Mutations in a minibinder against a Bacillaceae transposase

The target is a transposase from Bacillaceae, or possibly one domain of it.

Target sequence: MNPISRTKRIWYPDAVYHVTTRGNRREPLFYSHLDYHHYLKILSHCIPKYSVKLFSYCLMPNHTHLQIQCCKSPPGDFMKELSETYAMYFNKKYELTGHVFQGRYGAELIEDRSYLLDTSRYIHMNPVAADLVMYPLEYPWSSYRYYASQSVCSFLDTSFILEQFQKSKSLYRDYVESRITPVVEQ

Starting binder: MNKLENMSEEELKEAMEILEIIMDHFDDALEYFKEKRKKGEDNSKDFIRFLRYFKKLFFSFYDEVFFE

Predicted complex (target, then binder):
Amino acid sequence: MNPISRTKRIWYPDAVYHVTTRGNRREPLFYSHLDYHHYLKILSHCIPKYSVKLFSYCLMPNHTHLQIQCCKSPPGDFMKELSETYAMYFNKKYELTGHVFQGRYGAELIEDRSYLLDTSRYIHMNPVAADLVMYPLEYPWSSYRYYASQSVCSFLDTSFILEQFQKSKSLYRDYVESRITPVVEQ
Amino acid sequence: MNKLENMSEEELKEAMEILEIIMDHFDDALEYFKEKRKKGEDNSKDFIRFLRYFKKLFFSFYDEVFFE
């Protein structure tokens, strides 16, 4: 077996992925509140258009995390429209040219329950791990508030993950926040 | 404000949507700290830290909307 050979991206109906994108040259993807909002607006249009279900997201300053189910087609066309539409906005606003995102999006197939839940927690804890906030609910540009509060997001599907927690937001919140530790040895 | 008087209907709508997100975020966090306090947790230090963070969040939005 050639160890440097790459397999084609596996897709089947309803396949679930952890999708990542990064800014080119480690540049920010978002400079202002309008930038985050604009990305979410584009995301909200792409979700129904490509028959995607969004379970979790986090928009970090220089990269993004999405947990999605690709119900009827592979993630490629969805990610292409999302990324290209946002890049056009960003380049126009900041008078830039060239690629906003570094290469193709990353995608890891999620096939078991433990990995599904761990990925959701990882995504929501990302701002804590990056020392942007102490608690995940403090970060406004993630889906965590829709799992941890009464707020509702029309393009987010919380029921799929919450079924694993007896439909309880409190149990999901306890699961996510059990991993909160200081950056040092505690 | 000069910038506010000249905003298009679409620009005003976008600004109000973002303000709503910011205020909903504050309300969610406030309720979170109230729930922790009802469980007997001392969260005064964390709440003060959140207020400093929220102040920064709100004023960066304020600057973006009302100033160049």
């Amino acid at each position: 077996m050639n160890p440097i050979s790459r397999t084609k991206r596996i897709w089947y109906p309803d396949a679930v992925y952890h999708v990542t994108t990064r800014g080119n040259r480690r540049e920010p993807l978002f400079y202002s509140h309008l930038d985050y909002h604009h990305y979410l607006k584009i995301l909200s249009h792409c979700i129904p258009k490509y028959s995607v279900k969004l379970f979790s997201y986090c928009l970090m300053p220089n990269h993004t995390h999405l947990q999605i189910q690709c119900c009827k087609s592979p993630p490629g066309d969805f990610m292409k429209e999302l990324s290209e539409t946002y890049a056009m906005y960003f380049n126009k606003k900041y008078e830039l040219t060239g690629h906003v995102f570094q290469g193709r999006y990353g995608a890891e197939l999620i096939e078991d329950r433990s990995y599904l839940l761990d990925t959701s927690r990882y995504i929501h804890m990302n701002p804590v791990a990056a020392d942007l906030v102490m608690y995940p609910l403090e970060y406004p540009w993630s889906s965590y508030r829709y799992y941890a509060s009464q707020s509702v997001c029309s393009f987010l599907d919380t029921s799929f993950i919450l079924e694993q927690f007896q439909k309880s937001k409190s149990l999901y919140r306890d699961y996510v926040e059990s991993r909160i530790t200081p950056v040092v040895e505690q | 404000m000069n910038k506010l008087e000249n905003m298009s209907e679409e620009e005003l709508k976008e600004a109000m949507e973002i303000l709503e997100i910011i205020m909903d975020h504050f309300d969610d966090a406030l309720e979170y700290f109230k729930e922790k306090r009802k469980k007997g947790e001392d969260n005064s230090k964390d709440f003060i830290r959140f207020l400093r963070y929220f102040k920064k969040l709100f004023f960066s939005f304020y600057d973006e909307v009302f100033f160049e």

Every structure and every effect described here is a computed prediction, not a measurement.

Round 1 makes Ile18→Thr in the binder's first helix, and the predicted affinity comes out far ahead of the starting design. Ile18 lies against the target's His33, Leu34 and His37. Threonine keeps that packing and adds a hydrogen bond to His37, which loses its bond to the binder's Glu17. Nearby, the binder's Glu14 gains a hydrogen bond to target His38. A smaller side chain with a hydroxyl probably suits this partly polar, histidine-rich patch. The variant becomes the running best.

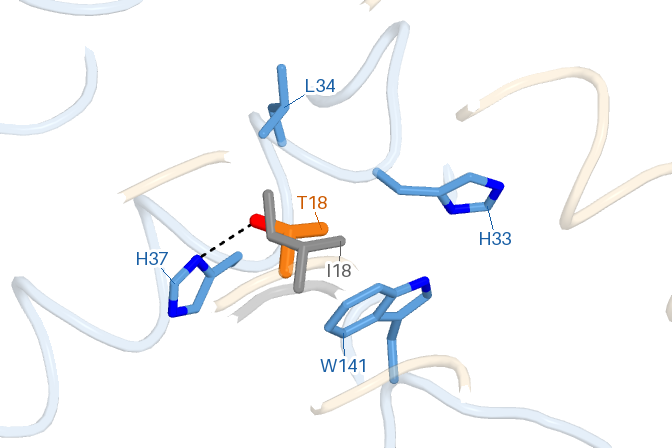
Ile18→Thr beside target His33, Leu34, His37 and Trp141, with the old side chain in gray, the new one in orange and target residues in blue. Throughout, dashed lines are the polar contacts of just the one model drawn; the text follows the consensus of the predictions, so the two can differ.

Round 2 tries Ala29→Leu/Lys36→Arg/Phe50→Trp, and the prediction is reduced binding. Leu29 rests on the target's Leu137 and Glu138, where alanine only grazed Leu137. Arg36 hardly reaches target Tyr135, and Trp50 packs on Glu138 as phenylalanine did. Meanwhile the binder's Tyr32 loses its packing on target Tyr135 and Glu177. The added bulk may displace Tyr32, though no single mutation can be blamed. The set is dropped.

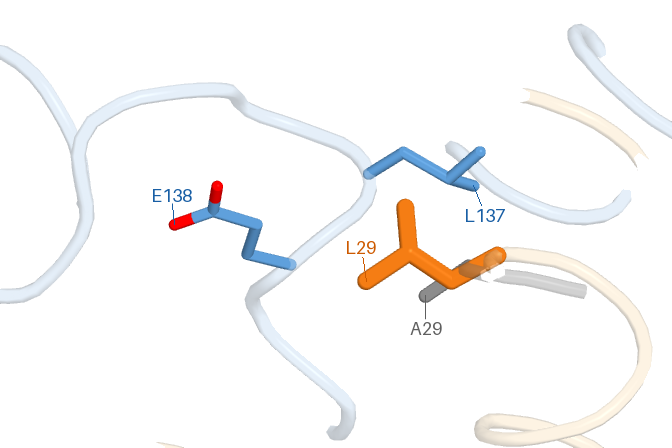
Ala29→Leu with target Leu137 and Glu138.

Round 3 is Glu14→Phe/Asp28→Phe, with predicted affinity greatly decreased relative to the running best. Glu14 had a hydrogen bond to the target's His38, while Asp28 had a salt bridge to target Arg145 and hydrogen bonds to Ser149 and Ser151. Phenylalanine can supply none of these. The variant has no reliable placement on the target, so its contacts cannot be read, and it is discarded.

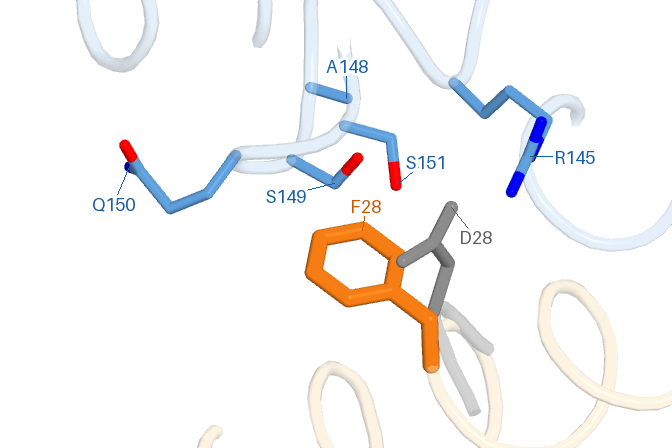
Asp28→Phe, laid onto the earlier design's pose, near target Arg145, Ser149 and Ser151.

Round 4 introduces Phe61→Glu/Glu64→Gln in the second helix, a predicted setback for binding. Phe61 packed on the target's His33. Glu61 still touches it, adding a hydrogen bond to its backbone and contact with Ser32. Glu64 had a hydrogen bond to target Ser32, packing on Ser32 and Leu34, and a salt bridge to Lys93, whereas Gln64 holds no lasting contact. Either the lost ring or the disengaged position 64 could be responsible. Neither mutation is kept.

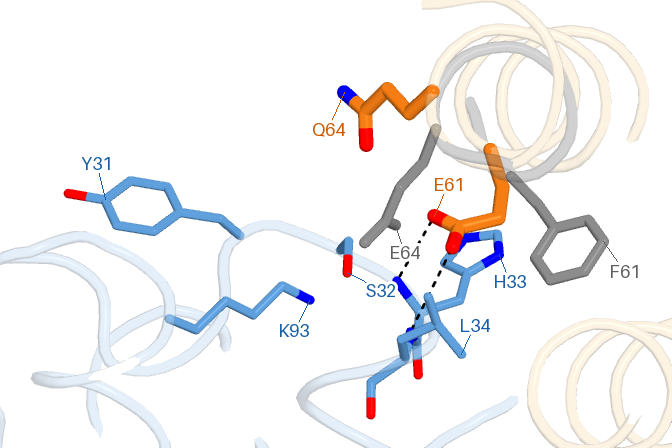
Phe61→Glu/Glu64→Gln with target Ser32, His33, Leu34 and Lys93.

In round 5, with Lys13→Gln/His25→Thr/Asp28→Leu in place, predicted binding rises sharply. Position 13 has no steady contact before or after. Thr25 keeps histidine's packing on the target's Glu138 and Pro140, but gives up Tyr139 and a hydrogen bond to the Glu138 backbone. Leu28 trades aspartate's salt bridge and hydrogen bonds for packing on target Leu137 and Ser149. Elsewhere, target His37 now bonds to the binder's Glu17 instead of Thr18, so the Thr18 bond appears dispensable. Nonpolar contact may pay better here than polar bonds that compete with water, but the credit belongs to the set. All three mutations pass into the running best.

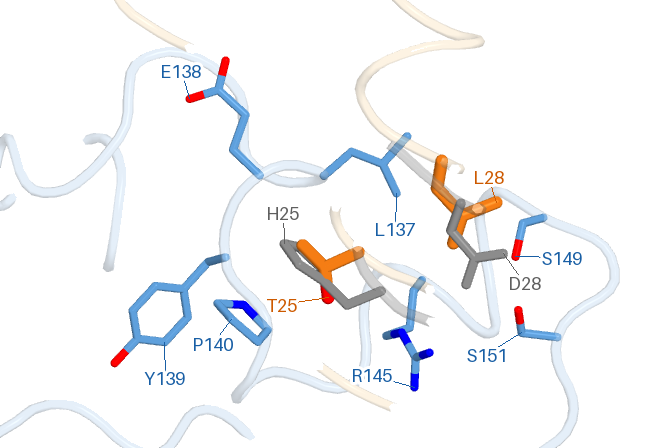
His25→Thr/Asp28→Leu among target Leu137, Glu138, Pro140, Arg145 and Ser149.

Round 6 makes Asp46→Gln, and the predicted affinity comes out far behind the running best. Asp46, in the second helix, packs on the target's Met134 and Tyr135 and forms a hydrogen bond to Tyr135. With glutamine, no dependable complex is obtained. The result for this lone mutation suggests that aspartate's short reach, its charge or both matter here. Asp46 stays.

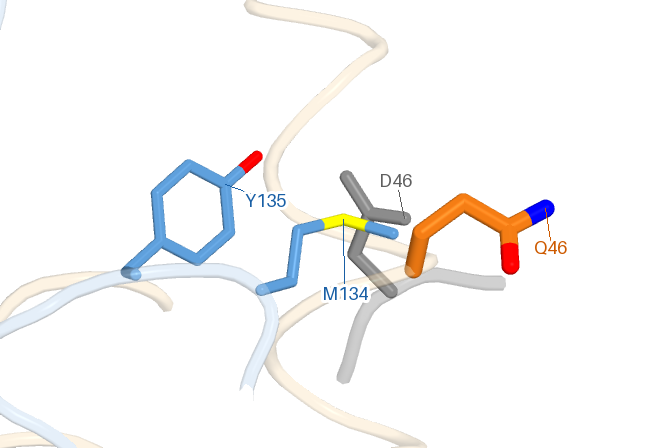
Asp46→Gln, laid onto the earlier design's pose, beside target Met134 and Tyr135.

Round 7 tries Glu17→Ser/Thr18→Ile/Phe50→Gln, and the prediction is greatly reduced binding. Glu17 had packed on and bonded to the target's His37, Thr18 had sat against His33, Leu34, His37 and Trp141, and Phe50 had rested on Glu138. The variant's position on the target is too uncertain to interpret. Restoring isoleucine reverses the mutation of round 1 and plausibly contributes, though the other two may as well. None is retained.

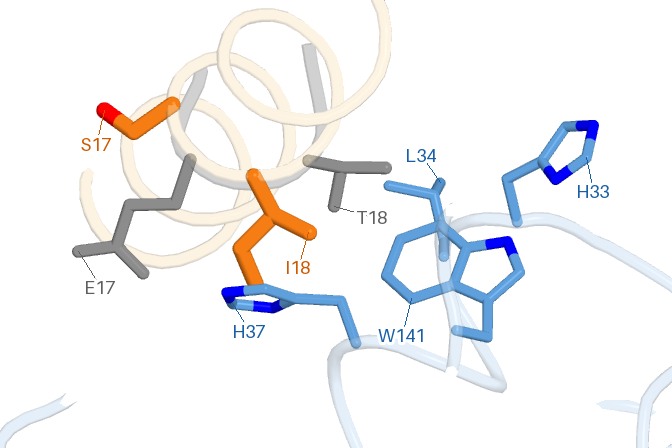
Glu17→Ser/Thr18→Ile, laid onto the earlier design's pose, with target His33, Leu34, His37 and Trp141.

Round 8 is Glu64→Ile, with predicted affinity decreased relative to the running best. Isoleucine preserves the packing on the target's Ser32 and Leu34 but loses the hydrogen bond to Ser32 and the salt bridge to Lys93. A new hydrogen bond from the binder's Ser60 to target His33 does not rescue it. A bulky nonpolar group may be ill suited to this largely polar spot, and the mutation is dropped.

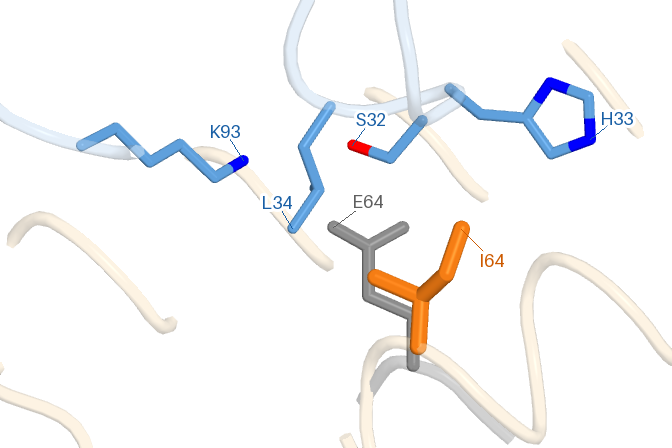
Glu64→Ile with target Ser32, Leu34 and Lys93.

Round 9 introduces Asp24→Glu, a change predicted to be about neutral for binding. Both acids pack on the target's Arg145, form a salt bridge with it and make a hydrogen bond to Ser151. The site seems to accommodate a carboxylate at either length. The running best keeps Asp24.

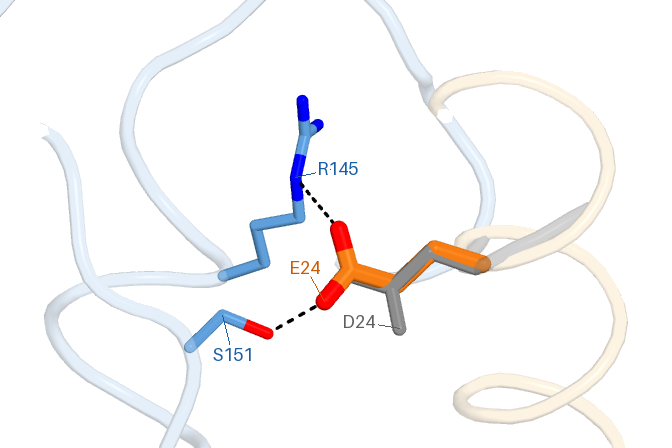
Asp24→Glu with target Arg145 and Ser151.

In round 10, with Glu10→Phe/Leu28→Phe in place, predicted binding falls steeply. Phe10 loses glutamate's salt bridge to the target's Lys41 and finds no steady partner. Phe28 touches more than leucine did, adding target Arg145 and Ser151 to Leu137 and Ser149. However, the binder's Asp24 loses its hydrogen bond to Ser151, and its Glu64 loses the bridge to Lys93. The ring may crowd this site, although here, as in round 3, it arrives together with the loss of an acid elsewhere. The pair is discarded.

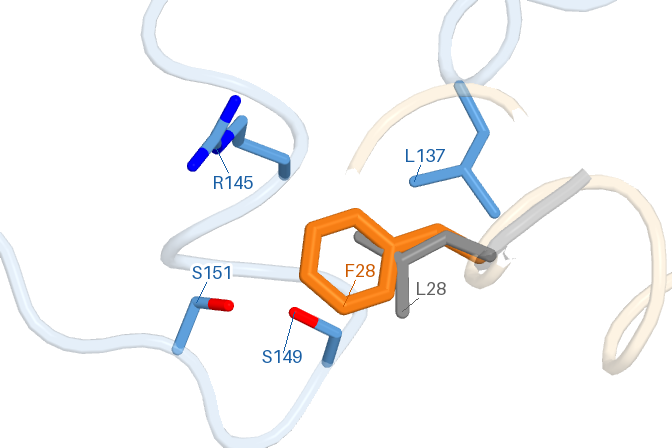
Leu28→Phe among target Leu137, Arg145, Ser149 and Ser151.

Round 11 makes Tyr53→Thr, and the predicted affinity comes out behind the running best. Tyr53 extends from the second helix to pack on the target's Val133 and Glu138 and form a hydrogen bond to the Glu138 backbone. Threonine has no steady contact, and the binder's Arg49 also loses its salt bridge to Glu138. Threonine has a hydroxyl too, but apparently lacks the reach and surface that the ring provides. Tyr53 stays.

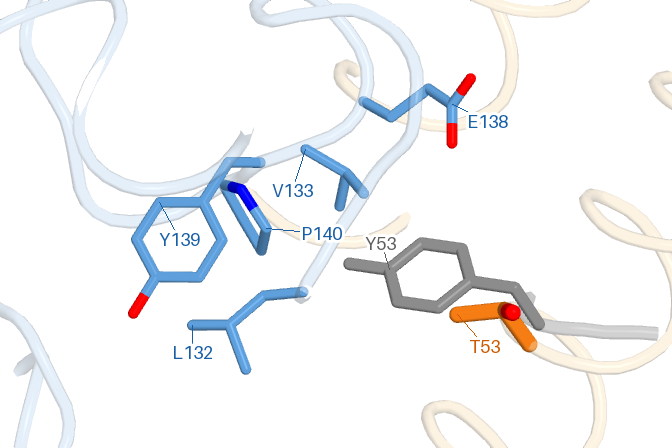
Tyr53→Thr near target Val133 and Glu138.

Round 12 tries Glu10→Tyr/Glu17→Tyr, and the prediction is reduced binding. Tyr10 replaces the salt bridge to the target's Lys41 with a hydrogen bond. Tyr17 packs on target His37 but no longer bonds to it, and the binder's Glu14 shifts its hydrogen bond from His38 to His37. Acids probably complement this lysine- and histidine-bearing helix better than neutral rings do. Both glutamates remain.

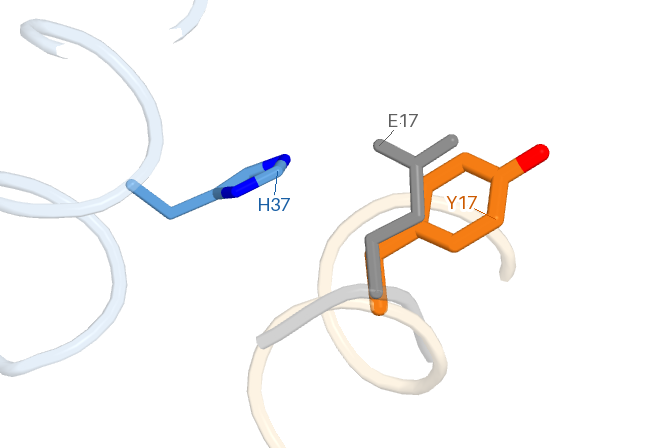
Glu17→Tyr beside target His37.

Round 13 is Tyr32→Lys, with predicted affinity roughly matched to the running best. Packing on the target's Tyr135 gives way to a salt bridge with Glu177. The binder also loses the contacts of Phe33 with target Tyr135, Glu35 with Arg173 and Asp46 with Met134. The new charge pair may offset these losses, but there is no clear gain, and Tyr32 is kept.

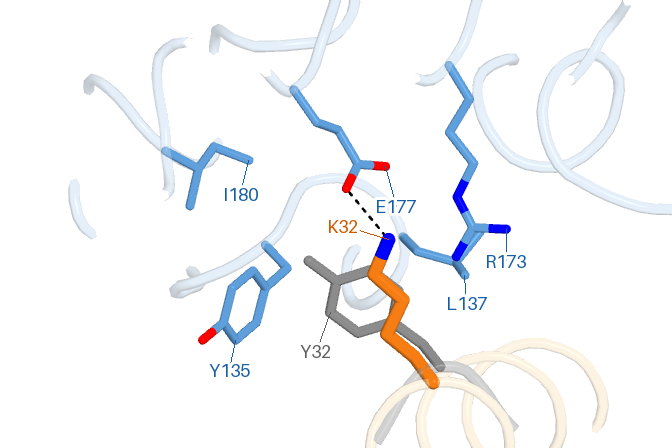
Tyr32→Lys with target Tyr135, Arg173 and Glu177.

Round 14 introduces Glu17→Leu/Thr18→Leu/Arg49→Met, a large predicted setback for binding. Leu17 only brushes the target's His37, losing glutamate's hydrogen bond. Leu18 touches the same residues as threonine. Met49 keeps arginine's packing on target Met134 but cannot form its salt bridge to Glu138. The binder's Glu14 also loses its bond to target His38, and Ile21 and Ile22 slip off Pro140 and His33, respectively. Lost polar pairing and extra bulk at position 18 are both plausible causes. The set is dropped.

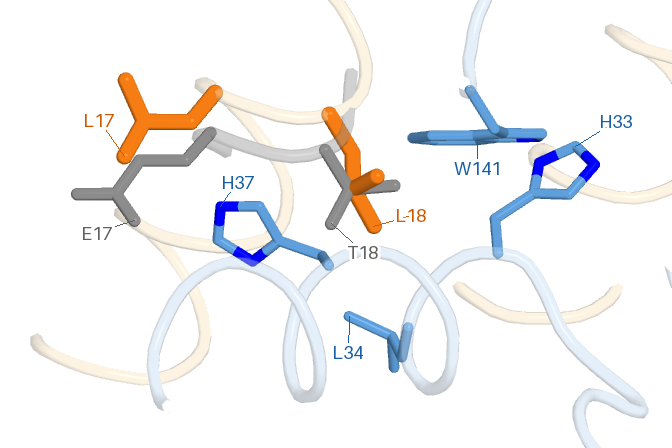
Glu17→Leu/Thr18→Leu with target His33, Leu34, His37 and Trp141.

In round 15, with Glu14→Arg/Arg49→Asn/Tyr53→Glu in place, predicted binding falls greatly. Glu14 had engaged the target's His37, His38 and Lys41, while Arg49 and Tyr53 had both held Glu138. No trustworthy arrangement emerges for the variant. Repulsion is a reasonable guess, since Arg14 would face target Lys41 and Glu53 would face Glu138, with Arg49's countercharge gone. These mutations are not kept.

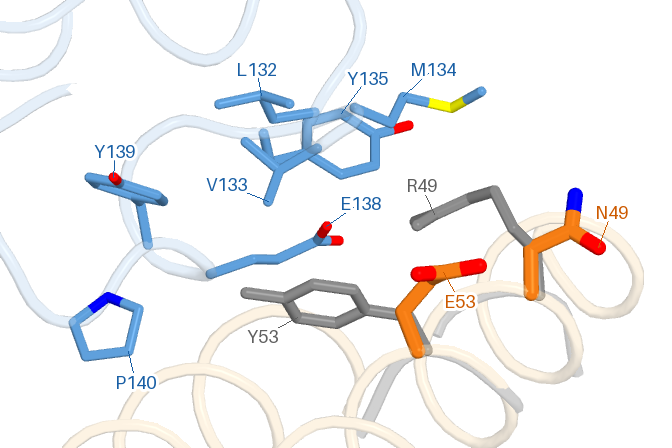
Arg49→Asn/Tyr53→Glu, laid onto the earlier design's pose, near target Val133, Met134 and Glu138.

Round 16 makes Ile22→Leu/Glu64→Ser, and the predicted affinity comes out ahead of the running best. Ile22 touched only the target's His33, whereas Leu22 also reaches Pro140 and Trp141. Ser64 just skims target Ser32 and Leu34, giving up glutamate's hydrogen bond and salt bridge, so those are evidently not essential. The binder's Ser60 gains a hydrogen bond to His33, and Phe54 replaces Phe50 against Glu138, while Ile21 leaves Pro140 and Asp46 leaves Met134. Leucine's fuller packing is a plausible source of the gain, but neither mutation is tested alone. Both are carried forward.

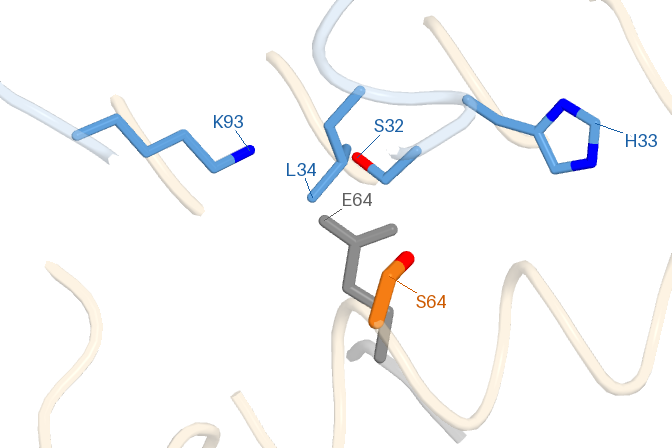
Glu64→Ser with target Ser32, Leu34 and Lys93.

This design is the overall best. It carries Lys13→Gln/Ile18→Thr/Ile22→Leu/His25→Thr/Asp28→Leu/Glu64→Ser, has a confidently modelled interface and is predicted to bind far better than the starting design.

Final binder: MNKLENMSEEELQEAMETLEILMDTFDLALEYFKEKRKKGEDNSKDFIRFLRYFKKLFFSFYDSVFFE

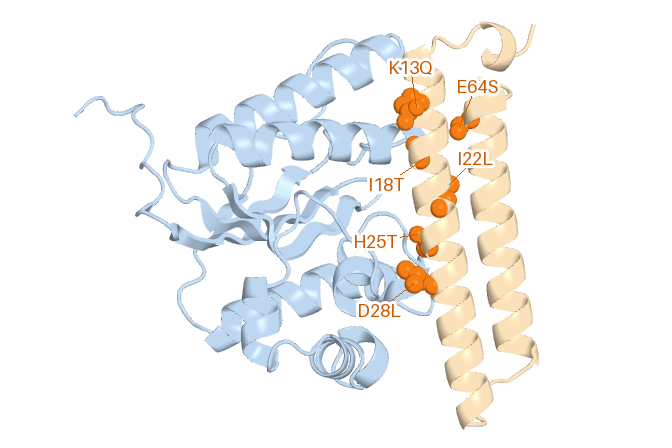
The final complex, with the target in pale blue, the binder in pale orange and side chains that differ from the start as orange spheres.

For this target, the predictions favor modestly sized, uncharged side chains along the middle of the binder's first helix. Thr18 fits against the target's His33, Leu34, His37 and Trp141, and is the only gain traced to a single mutation. Binder Ile21, Leu22, Thr25 and Leu28 extend the packing over target Trp141, Pro140 and Leu137. Acids flank this stretch: binder Glu10, Glu14 and Glu17 face target Lys41, His38 and His37, and either acid at position 24 pairs with Arg145.

On the binder's second helix, the predictions favor Asp46 at target Tyr135 and the long aromatic Tyr53 at Val133 and Glu138, each supported by a single mutation. Binder Arg49 pairs with Glu138, and Ser60 and Phe61 meet target His33. Binder position 32 accepts tyrosine or lysine, and position 64 can be serine, at least alongside Leu22. The predictions disfavor glutamine at 46, threonine at 53 and isoleucine at 64. On the less direct evidence of combined mutations, they also argue against larger aliphatic residues at 18, phenylalanine at 28, and replacing the acids at 10, 14 and 17 or the arginine at 49.